Client: The target is a cytochrome c from Hyphomicrobiales, a member of a family of haem proteins known for carrying electrons. The binder is a nanobody, a single antibody domain that makes contact mainly through three loops, CDR1, CDR2 and CDR3. Both chains are numbered sequentially as shown.
Target sequence: MKRTLFVAGLVAFGVTAAIAQSNKVEQRQALMKEMGAQSRTLGGMLRGQAPFDAAQVQAGLKVFAENAQKAGPLFTEDTKGAEKTAALPALWDSKAQFDSILAKFGQDAQAAMASIKDEATMKAELPKVLQNCGTCHQTFRKS
Starting nanobody sequence: DVQLQASGGGSVQAGGSLRLSCVASQNVEDFFQLGWYRQVPGSQRERVALIVYDYKEYAGSVEGRFTISRDNAKNSIYLQMNNLKPEDSAVYYCRAYDGDFYWGQGTQVTVSS

Modelled complex:
Amino acid sequence: MKRTLFVAGLVAFGVTAAIAQSNKVEQRQALMKEMGAQSRTLGGMLRGQAPFDAAQVQAGLKVFAENAQKAGPLFTEDTKGAEKTAALPALWDSKAQFDSILAKFGQDAQAAMASIKDEATMKAELPKVLQNCGTCHQTFRKS
Amino acid sequence: DVQLQASGGGSVQAGGSLRLSCVASQNVEDFFQLGWYRQVPGSQRERVALIVYDYKEYAGSVEGRFTISRDNAKNSIYLQMNNLKPEDSAVYYCRAYDGDFYWGQGTQVTVSS
């Protein structure tokens, strides 16, 4: 009576693993697209192409902090070879470094939410947050 | 396409100075980041300096000796290199970032003891 339950499980694992891999890649790409859109909005204020808007600055910084926290766990080993990934294999070779840079970006965004109160503090502090984008992408993103 | 043209390299004795220039084909104000990188044969390209609006950051090995600057009217960035050392010898590249990376051609810097 203990031998009749264990034949149907193997086929489902392959399909669910492929779906889970695709979802993680799509989720992290969506998080990056959100951050990219906020970066363009905030950059426009810094360039004087849009007026300073404290609410938009706070909203953009919140997206950076939240998405930095959400993105790290989505770079799992099983997604390293994903066909649609924009991430370089070096990310997984140096996962601890990648995670540290991402955490610093999120921390910098949180600190900037506290320190930016007006246009002058935005011009002083926001560029420090935004420089993290290029730093991370140079090492870990396909060109 | 964005074109970056680096110049100003050359040979100098240790303790000397050089000024590198990089001219962009578009307004340098349109980039989120601008910077200078260097590479010796057999090594990875390393960041030397970056500028984001008024924010500047330097590699520890060049801090206090090198200065990055931007001239928006000339669509240019510069690297003033003072008190040069033999270990500063490398090919220097300028880079721009706006969500995509754009690299200049290298300019050789050679510092002799």
How does the starting design sit?

Consultant: It sits mostly against helical parts of the target, around Leu46 and Arg47 and along the stretch from Pro127 to Gln138, with loop residue Arg141 at the edge. In CDR1, the binder's Phe32 packs against target Arg40, and Gln33 hydrogen-bonds to the backbone of Gln131. In CDR2, Val52 rests on Pro127 and Gln131, Tyr53 on Leu46, Arg47 and Pro127, and Tyr55 on Lys128. In CDR3, Arg95 hydrogen-bonds to Gln138, Tyr97 packs on Cys133 and Gly134 and hydrogen-bonds to His137, Gly99 pairs through its backbone with Arg141, and Phe101 covers His137 and Gln138. The framework adds Tyr37 on Gln138 and the binder's own Arg47 bonded to Thr135. All of this is modelled: the structures are computed, and so is the direction of every binding change, with no measurement to confirm either.

Client: Take Val52Ile with Asp100Arg. Val52, in CDR2, packs on target Pro127 and Gln131; Asp100, in CDR3, only grazes Arg141. Does this variant lose or gain affinity relative to the parent?

Consultant: Neither, by prediction; the two are about level, and the parent stays. Ile52 keeps the contacts with Pro127 and Gln131, and Arg100 still only grazes Arg141. Leu50 and Glu57 pick up Gln131, while Tyr37 lets go of Gln138. Valine and isoleucine are both compact and greasy, which probably explains why the site hardly notices the swap.

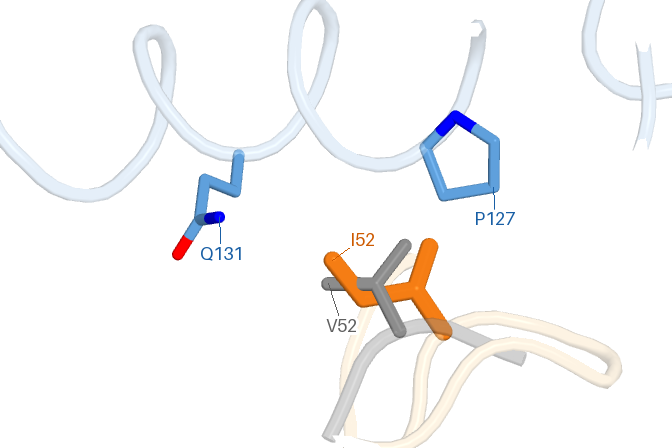
Val52Ile beside target Pro127 and Gln131, with the old side chain in gray, the new one in orange and the target's residues in blue. Throughout, dashed lines are the polar contacts of just the one model drawn; a bond that most other predictions lack is treated as absent in the text.

Client: Next, Glu29Trp with Gln33Glu, both in CDR1. Glu29 has only a slight touch on target Arg47, and Gln33 hydrogen-bonds to the backbone of Gln131. Does this variant raise binding?

Consultant: It does, by prediction, so both substitutions carry forward into a new parent. Trp29 now packs on target Arg47 and hydrogen-bonds to its backbone. Glu33 gives up its hydrogen bond and sits lightly by Gln131 and Gly134. A large aromatic ring offers Arg47 more surface than glutamate does, so Trp29 probably helps, but the pair was only tried together.

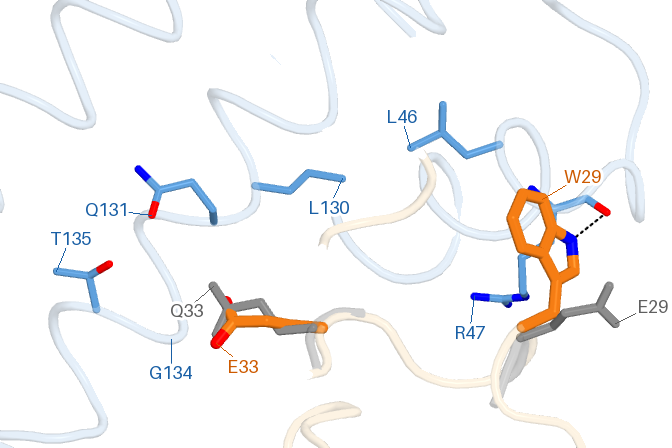
Glu29Trp and Gln33Glu near target Leu46, Arg47, Leu130, Gln131, Gly134 and Thr135.

Client: Now Glu33Leu, Tyr55Glu and Glu57His. Glu33 lightly touches target Gln131 and Gly134, Tyr55 in CDR2 packs on Pro127 and Lys128, and Glu57, also in CDR2, brushes Gln131. Which label fits: beneficial, detrimental or neutral?

Consultant: Detrimental, and by a large predicted margin; the parent stays. The model no longer places the binder reliably, so there are no new contacts to describe. Losing the aromatic ring of Tyr55 from Pro127 and Lys128 is a likely contributor, though three changes came at once.

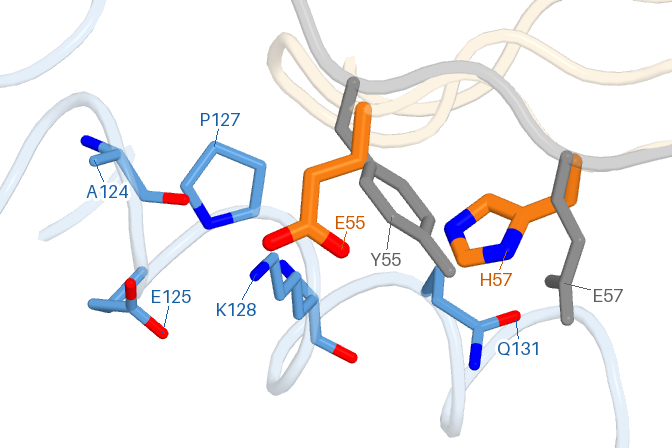
Tyr55Glu and Glu57His laid onto the parent's pose, near target Ala124, Glu125, Pro127, Lys128 and Gln131.

Client: In CDR3, consider Gly99Ser with Phe101Tyr. Gly99 holds target Arg141 through its backbone, and Phe101 packs on His137 and Gln138. Does this variant bind more tightly than the parent?

Consultant: No, less tightly, according to the prediction, so the parent is kept. Yet Ser99 keeps the backbone bond to Arg141, and Tyr101 keeps its packing while its side chain adds hydrogen bonds to the backbone of Gly134 and Gln138. The contacts don't explain the loss.

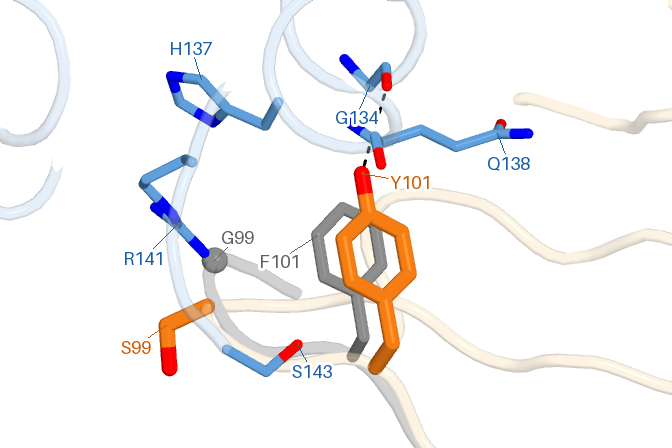
Phe101Tyr and Gly99Ser near target Gly134, His137, Gln138, Arg141 and Ser143.

Client: What about Tyr53Val with Tyr97Phe? Tyr53, in CDR2, packs on target Leu46 and Arg47 and hydrogen-bonds to Arg47. Tyr97, in CDR3, packs on Cys133 and Gly134 and hydrogen-bonds to His137. Would you agree that this impairs recognition?

Consultant: Yes, recognition is predicted to be impaired, and the parent stands. Val53 reaches only Leu46, and Phe97 packs on Cys133 and His137 without the hydrogen bond. New polar contacts appear elsewhere, including a salt bridge from Asp100 to Arg141, but don't make up for it. Both substitutions remove a hydroxyl that was bonding to the target, which probably matters; the split between them is unknown.

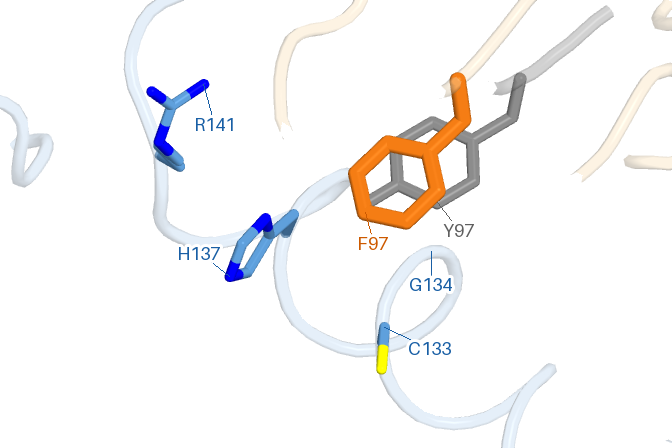
Tyr97Phe near target Cys133, Gly134, His137 and Arg141.

Client: Then Glu33Leu with Leu50Gln. Glu33 lightly touches target Gln131 and Gly134; Leu50, in CDR2, lightly touches Gln131. If these were the only differences from the parent, would binding remain the same?

Consultant: No, the expected change is a decrease, and neither substitution is kept. Leu33 does pack on Gln131, and Gln50 touches it as lightly as leucine did. Farther off, Arg95 loses its hydrogen bond to Gln138, and Tyr97 loses Gly134. Those CDR3 losses may account for the drop, though nothing shows which substitution causes them.

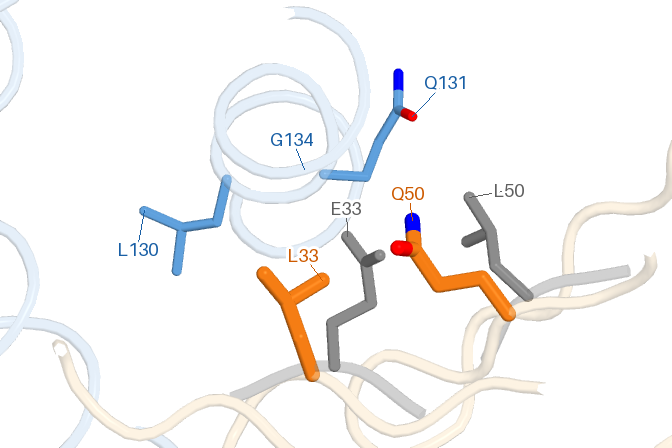
Glu33Leu and Leu50Gln near target Leu130, Gln131 and Gly134.

Client: Next is Phe32Val with Tyr53Trp. Phe32, in CDR1, packs on target Leu130; Tyr53 packs on Leu46 and Arg47 and hydrogen-bonds to Arg47. Does the variant lose or gain affinity?

Consultant: It loses affinity, and the predicted loss is large; the parent is unchanged. No dependable placement comes out of the model, so the new contacts are unknown. Tryptophan is aromatic but bulkier than tyrosine and lacks its hydroxyl, which may suit the spot by Arg47 poorly. The smaller Val32 could also share the blame.

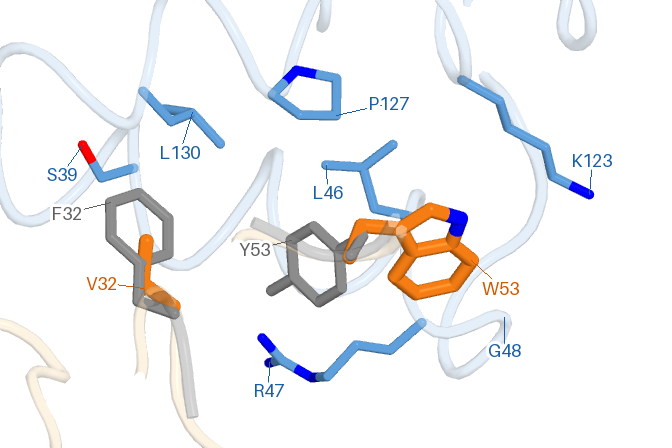
Tyr53Trp and Phe32Val near target Ser39, Leu46, Arg47, Gly48, Lys123, Pro127 and Leu130.

Client: Consider Asp30Asn, Tyr53Glu and Tyr55Ser. Asp30, in CDR1, grazes target Arg47 and Gln49. Tyr53 packs on Leu46 and Arg47 and hydrogen-bonds to Arg47, and Tyr55 packs on Pro127 and Lys128. Does this raise binding?

Consultant: It doesn't; predicted binding falls steeply, and the parent remains. Again the model finds no trustworthy pose. Two aromatic rings disappear from CDR2 at once, and neither glutamate nor serine can replace that packing, which is the likeliest reason. The part played by Asp30Asn can't be separated.

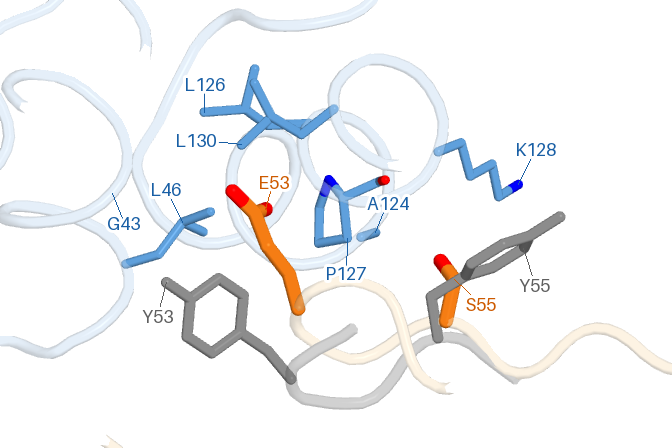
Tyr53Glu and Tyr55Ser laid onto the parent's pose, near target Gly43, Leu46, Ala124, Leu126, Pro127, Lys128 and Leu130.

Client: Back to CDR3, with Gly99Asn and Phe101Ser. Gly99 bonds to target Arg141 through its backbone, and Phe101 packs on His137 and Gln138. Beneficial, detrimental or neutral?

Consultant: Neutral, as modelled, so the parent stays as it is. Asn99 keeps the backbone bond to Arg141, while Ser101 makes no lasting contact. Tyr97 now packs on His137, and Asp100 forms a salt bridge with Arg141. Those gains may offset the missing ring.

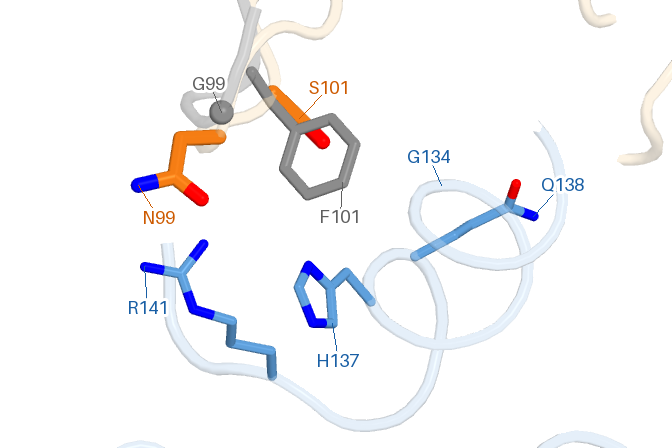
Phe101Ser and Gly99Asn near target Gly134, His137, Gln138 and Arg141.

Client: Now Val52Tyr with Arg95Leu. Val52 packs on target Pro127, and Arg95, in CDR3, hydrogen-bonds to Gln138. Does this variant bind more tightly than the parent?

Consultant: No, far less tightly by prediction, and the parent is kept. The binder can't be placed with confidence. Leucine cannot make the hydrogen bond that arginine gives Gln138, and tyrosine is much larger than valine beside Pro127. Either could be responsible, or both.

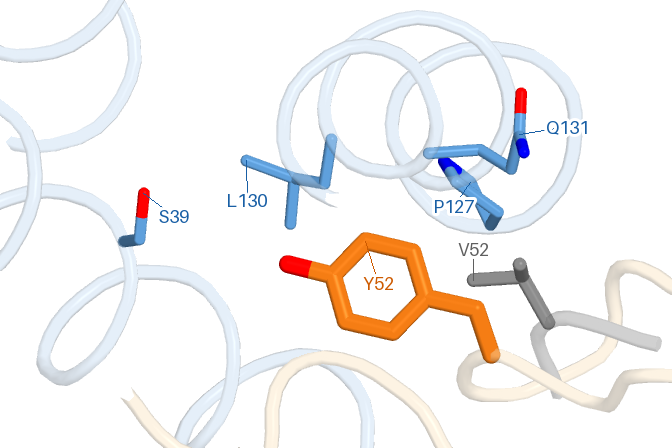
Val52Tyr near target Ser39, Pro127, Leu130 and Gln131.

Client: Take Asp30Gln with Tyr97Thr. Asp30 grazes target Arg47 and Gln49; Tyr97 packs on Cys133 and Gly134 and hydrogen-bonds to His137. Is it true that this variant impairs recognition?

Consultant: True, and the predicted impairment is large, so the parent stands. No firm pose survives. Threonine has a hydroxyl but no ring, so it cannot cover Cys133 and Gly134 as tyrosine does. That is the more obvious loss, though Asp30Gln came with it.

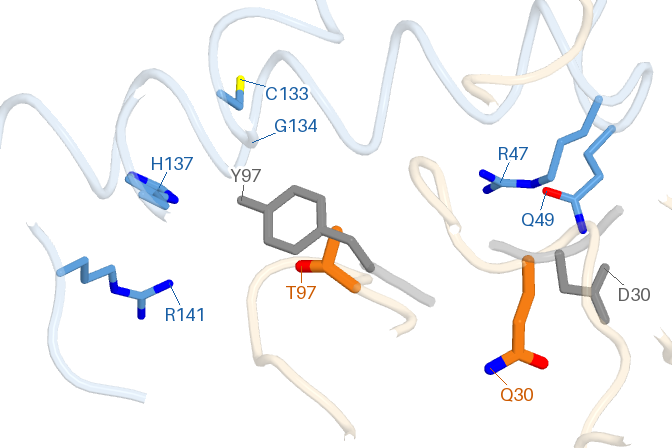
Tyr97Thr and Asp30Gln near target Arg47, Gln49, Cys133, Gly134, His137 and Arg141.

Client: What about Phe32Met with Val52Ile? Phe32 packs on target Leu130, and Val52 packs on Pro127. If these were the only differences from the parent, would binding remain the same?

Consultant: No, it is predicted to increase, and both substitutions enter the new parent. Met32 only skims Ser39 and Leu130, whereas Ile52 packs on Gln131 as well as Pro127. The binder's Arg47 and Glu57 each gain a hydrogen bond to Gln131. That firmer hold on Gln131 may be the reason, but neither substitution can be credited alone.

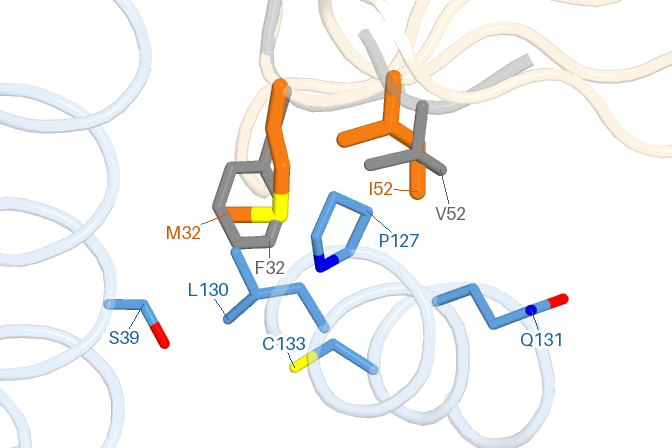
Val52Ile and Phe32Met near target Ser39, Pro127, Leu130, Gln131 and Cys133.

Client: From that parent, try Met32Gln with Glu57Lys. Met32 skims target Ser39 and Leu130, and Glu57 hydrogen-bonds to Gln131. Does the variant lose or gain affinity?

Consultant: Neither; predicted affinity is about the same, and the parent stays. Gln32 hydrogen-bonds to the backbone of Leu130, something methionine's side chain is poorly suited to do. Against that, Lys57 merely brushes Gln131, and the binder's Arg47 loses its bond there. Gains and losses plausibly cancel.

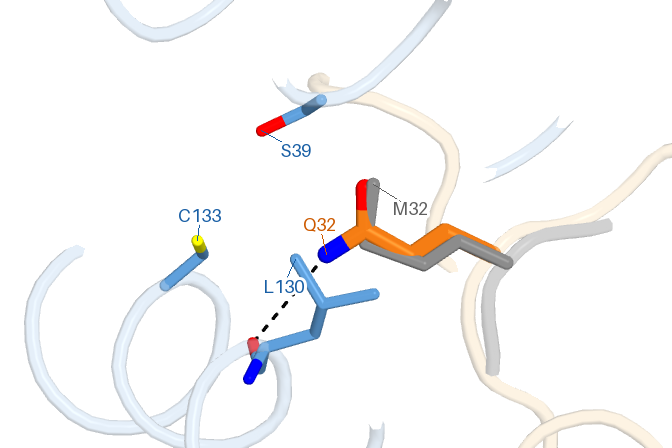
Met32Gln near target Ser39, Leu130 and Cys133.

Client: Next, Asp30Gly with Leu50Val. Asp30 grazes target Arg47 and Gln49, and Leu50 packs on Gln131. Does this raise binding?

Consultant: It doesn't; it lowers predicted binding by a wide margin, and the parent is retained. Gly30 still grazes Arg47, but Val50 barely reaches Gln131. Trp29 and Tyr53 lose their hydrogen bonds to target Arg47, though they find some new packing nearby. Valine's shorter side chain and the loss of aspartate's charge beside Arg47 may both contribute.

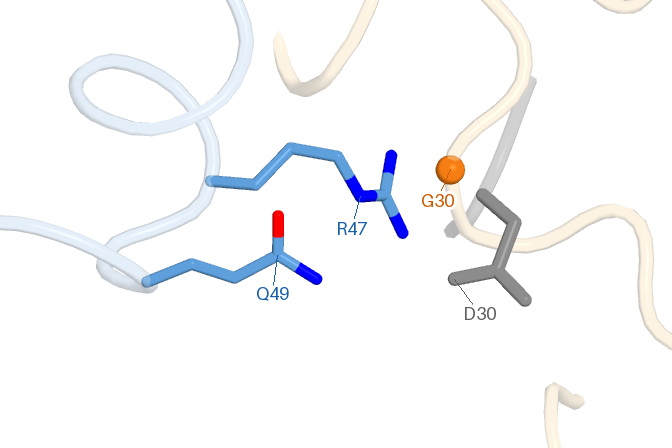
Asp30Gly near target Arg47 and Gln49.

Client: Consider Leu50Ile, Tyr55Pro and Tyr97Phe. Leu50 packs on target Gln131, Tyr55 on Pro127 and Lys128, and Tyr97 on Cys133 and Gly134, with a hydrogen bond to His137. Which label applies?

Consultant: Detrimental, with a large predicted drop; the parent stays. The pose is too uncertain to read contacts from. Proline has no aromatic ring to lay on Pro127 and Lys128, and phenylalanine lacks the hydroxyl that bonds to His137, so either may be at fault.

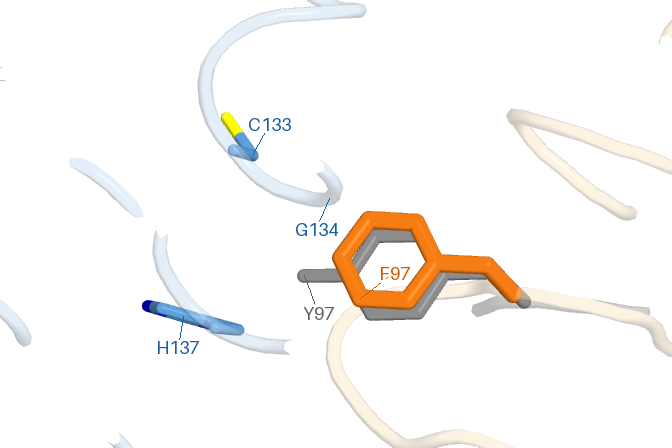
Tyr97Phe near target Cys133, Gly134 and His137.

Client: And Leu50Ile with Tyr97Leu? Leu50 packs on target Gln131; Tyr97 packs on Cys133 and Gly134 and hydrogen-bonds to His137. Is binding tighter than the parent's?

Consultant: No, it is predicted to be weaker, and the parent is kept. Ile50 still packs on Gln131, but Leu97 keeps only Cys133. Arg95 loses its bond to Gln138, and Phe101 loses Gly134 and Gln138. Leucine has neither ring nor hydroxyl, so the contacts point toward position 97, without proving it.

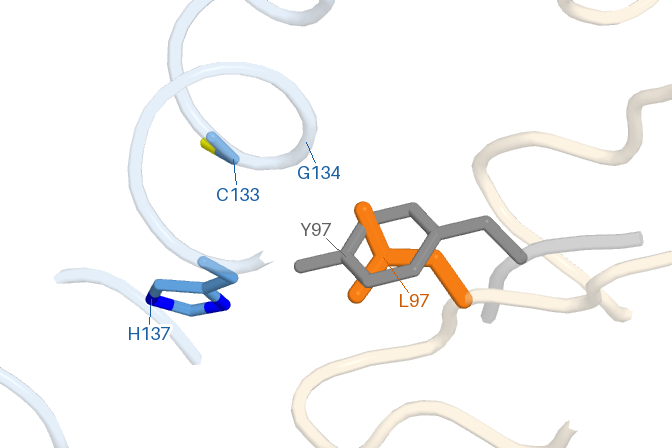
Tyr97Leu near target Cys133, Gly134 and His137.

Client: Now Leu50Ser, Tyr55Arg and Phe101Tyr. Leu50 packs on target Gln131, Tyr55 on Pro127 and Lys128, and Phe101 on Gly134, His137 and Gln138. Would this variant impair recognition?

Consultant: Yes, severely, if the prediction holds, so the parent stands. The model gives no reliable pose. Arg55 would bring a positive charge toward the positively charged Lys128 in place of an aromatic ring, a plausible cause among three simultaneous changes.

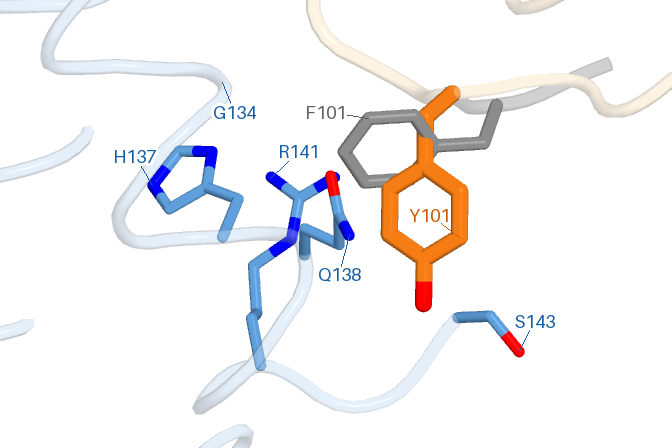
Phe101Tyr near target Gly134, His137, Gln138, Arg141 and Ser143.

Client: Take Met32Gln, Ile52Val and Asp100Arg. Met32 skims target Ser39 and Leu130, Ile52 packs on Pro127 and Gln131, and Asp100 forms a salt bridge with Arg141. With only these differences, would binding remain the same?

Consultant: No, it is predicted to increase, and all three substitutions are adopted. Gln32 packs on Leu130 and hydrogen-bonds to its backbone, and Val52 keeps both of its contacts. Glu33 now packs on Gln131 and bonds to the backbone of Gly134. Arg100 gives up the salt bridge, evidently at no net cost. The polar reach of Gln32 and Glu33 probably helps, but the three changes aren't separated.

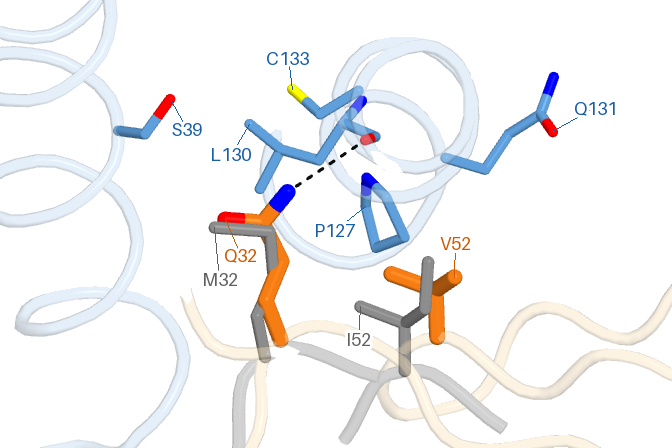
Ile52Val and Met32Gln near target Ser39, Pro127, Leu130, Gln131 and Cys133.

Client: Which design is best overall, and how does it differ from the start?

Consultant: This last parent is the best, predicted to bind far better than the starting design, with a confident modelled pose. It carries Glu29Trp, Phe32Gln, Gln33Glu and Asp100Arg; position 52 is back to valine.
Final nanobody sequence: DVQLQASGGGSVQAGGSLRLSCVASQNVWDFQELGWYRQVPGSQRERVALIVYDYKEYAGSVEGRFTISRDNAKNSIYLQMNNLKPEDSAVYYCRAYDGRFYWGQGTQVTVSS

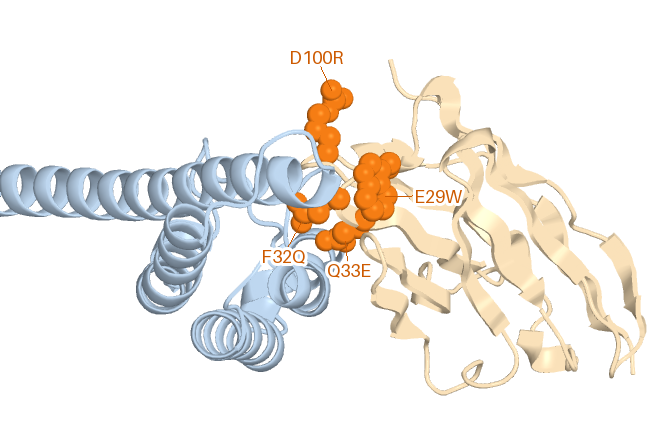
The whole final complex, with the target in pale blue, the binder in pale orange and the side chains that differ from the start as orange spheres.

Client: So what does this target want from a binder?

Consultant: The predictions favor tyrosines at 53, 55 and 97. Tyr53 serves target Leu46 and Arg47, Tyr55 serves Pro127 and Lys128, and Tyr97 serves Cys133, Gly134 and His137. Every replacement tried at these positions sits in a weaker variant, always alongside other changes, so the pattern is suggestive rather than isolated. Arg95 looks worth keeping for Gln138, on the evidence of one paired test.

Around Gln131, a compact greasy residue suits position 52, where valine and isoleucine both serve, and leucine is the safest choice at 50. In CDR1, the favored set is tryptophan at 29 against target Arg47, glutamine at 32 for the backbone of Leu130, and glutamate at 33 for Gln131 and Gly134. Asp30 is best left alone, since all its replacements fall in much weaker variants, again in company.

The far end of CDR3 is more forgiving. Position 99 holds Arg141 through its backbone, position 100 accepts aspartate or arginine, and Phe101 gives useful packing but has a serine variant that comes out level. What to avoid is stripping the tyrosines from CDR2, trimming Tyr97, putting leucine at 33, or placing a positive charge at 55 beside Lys128.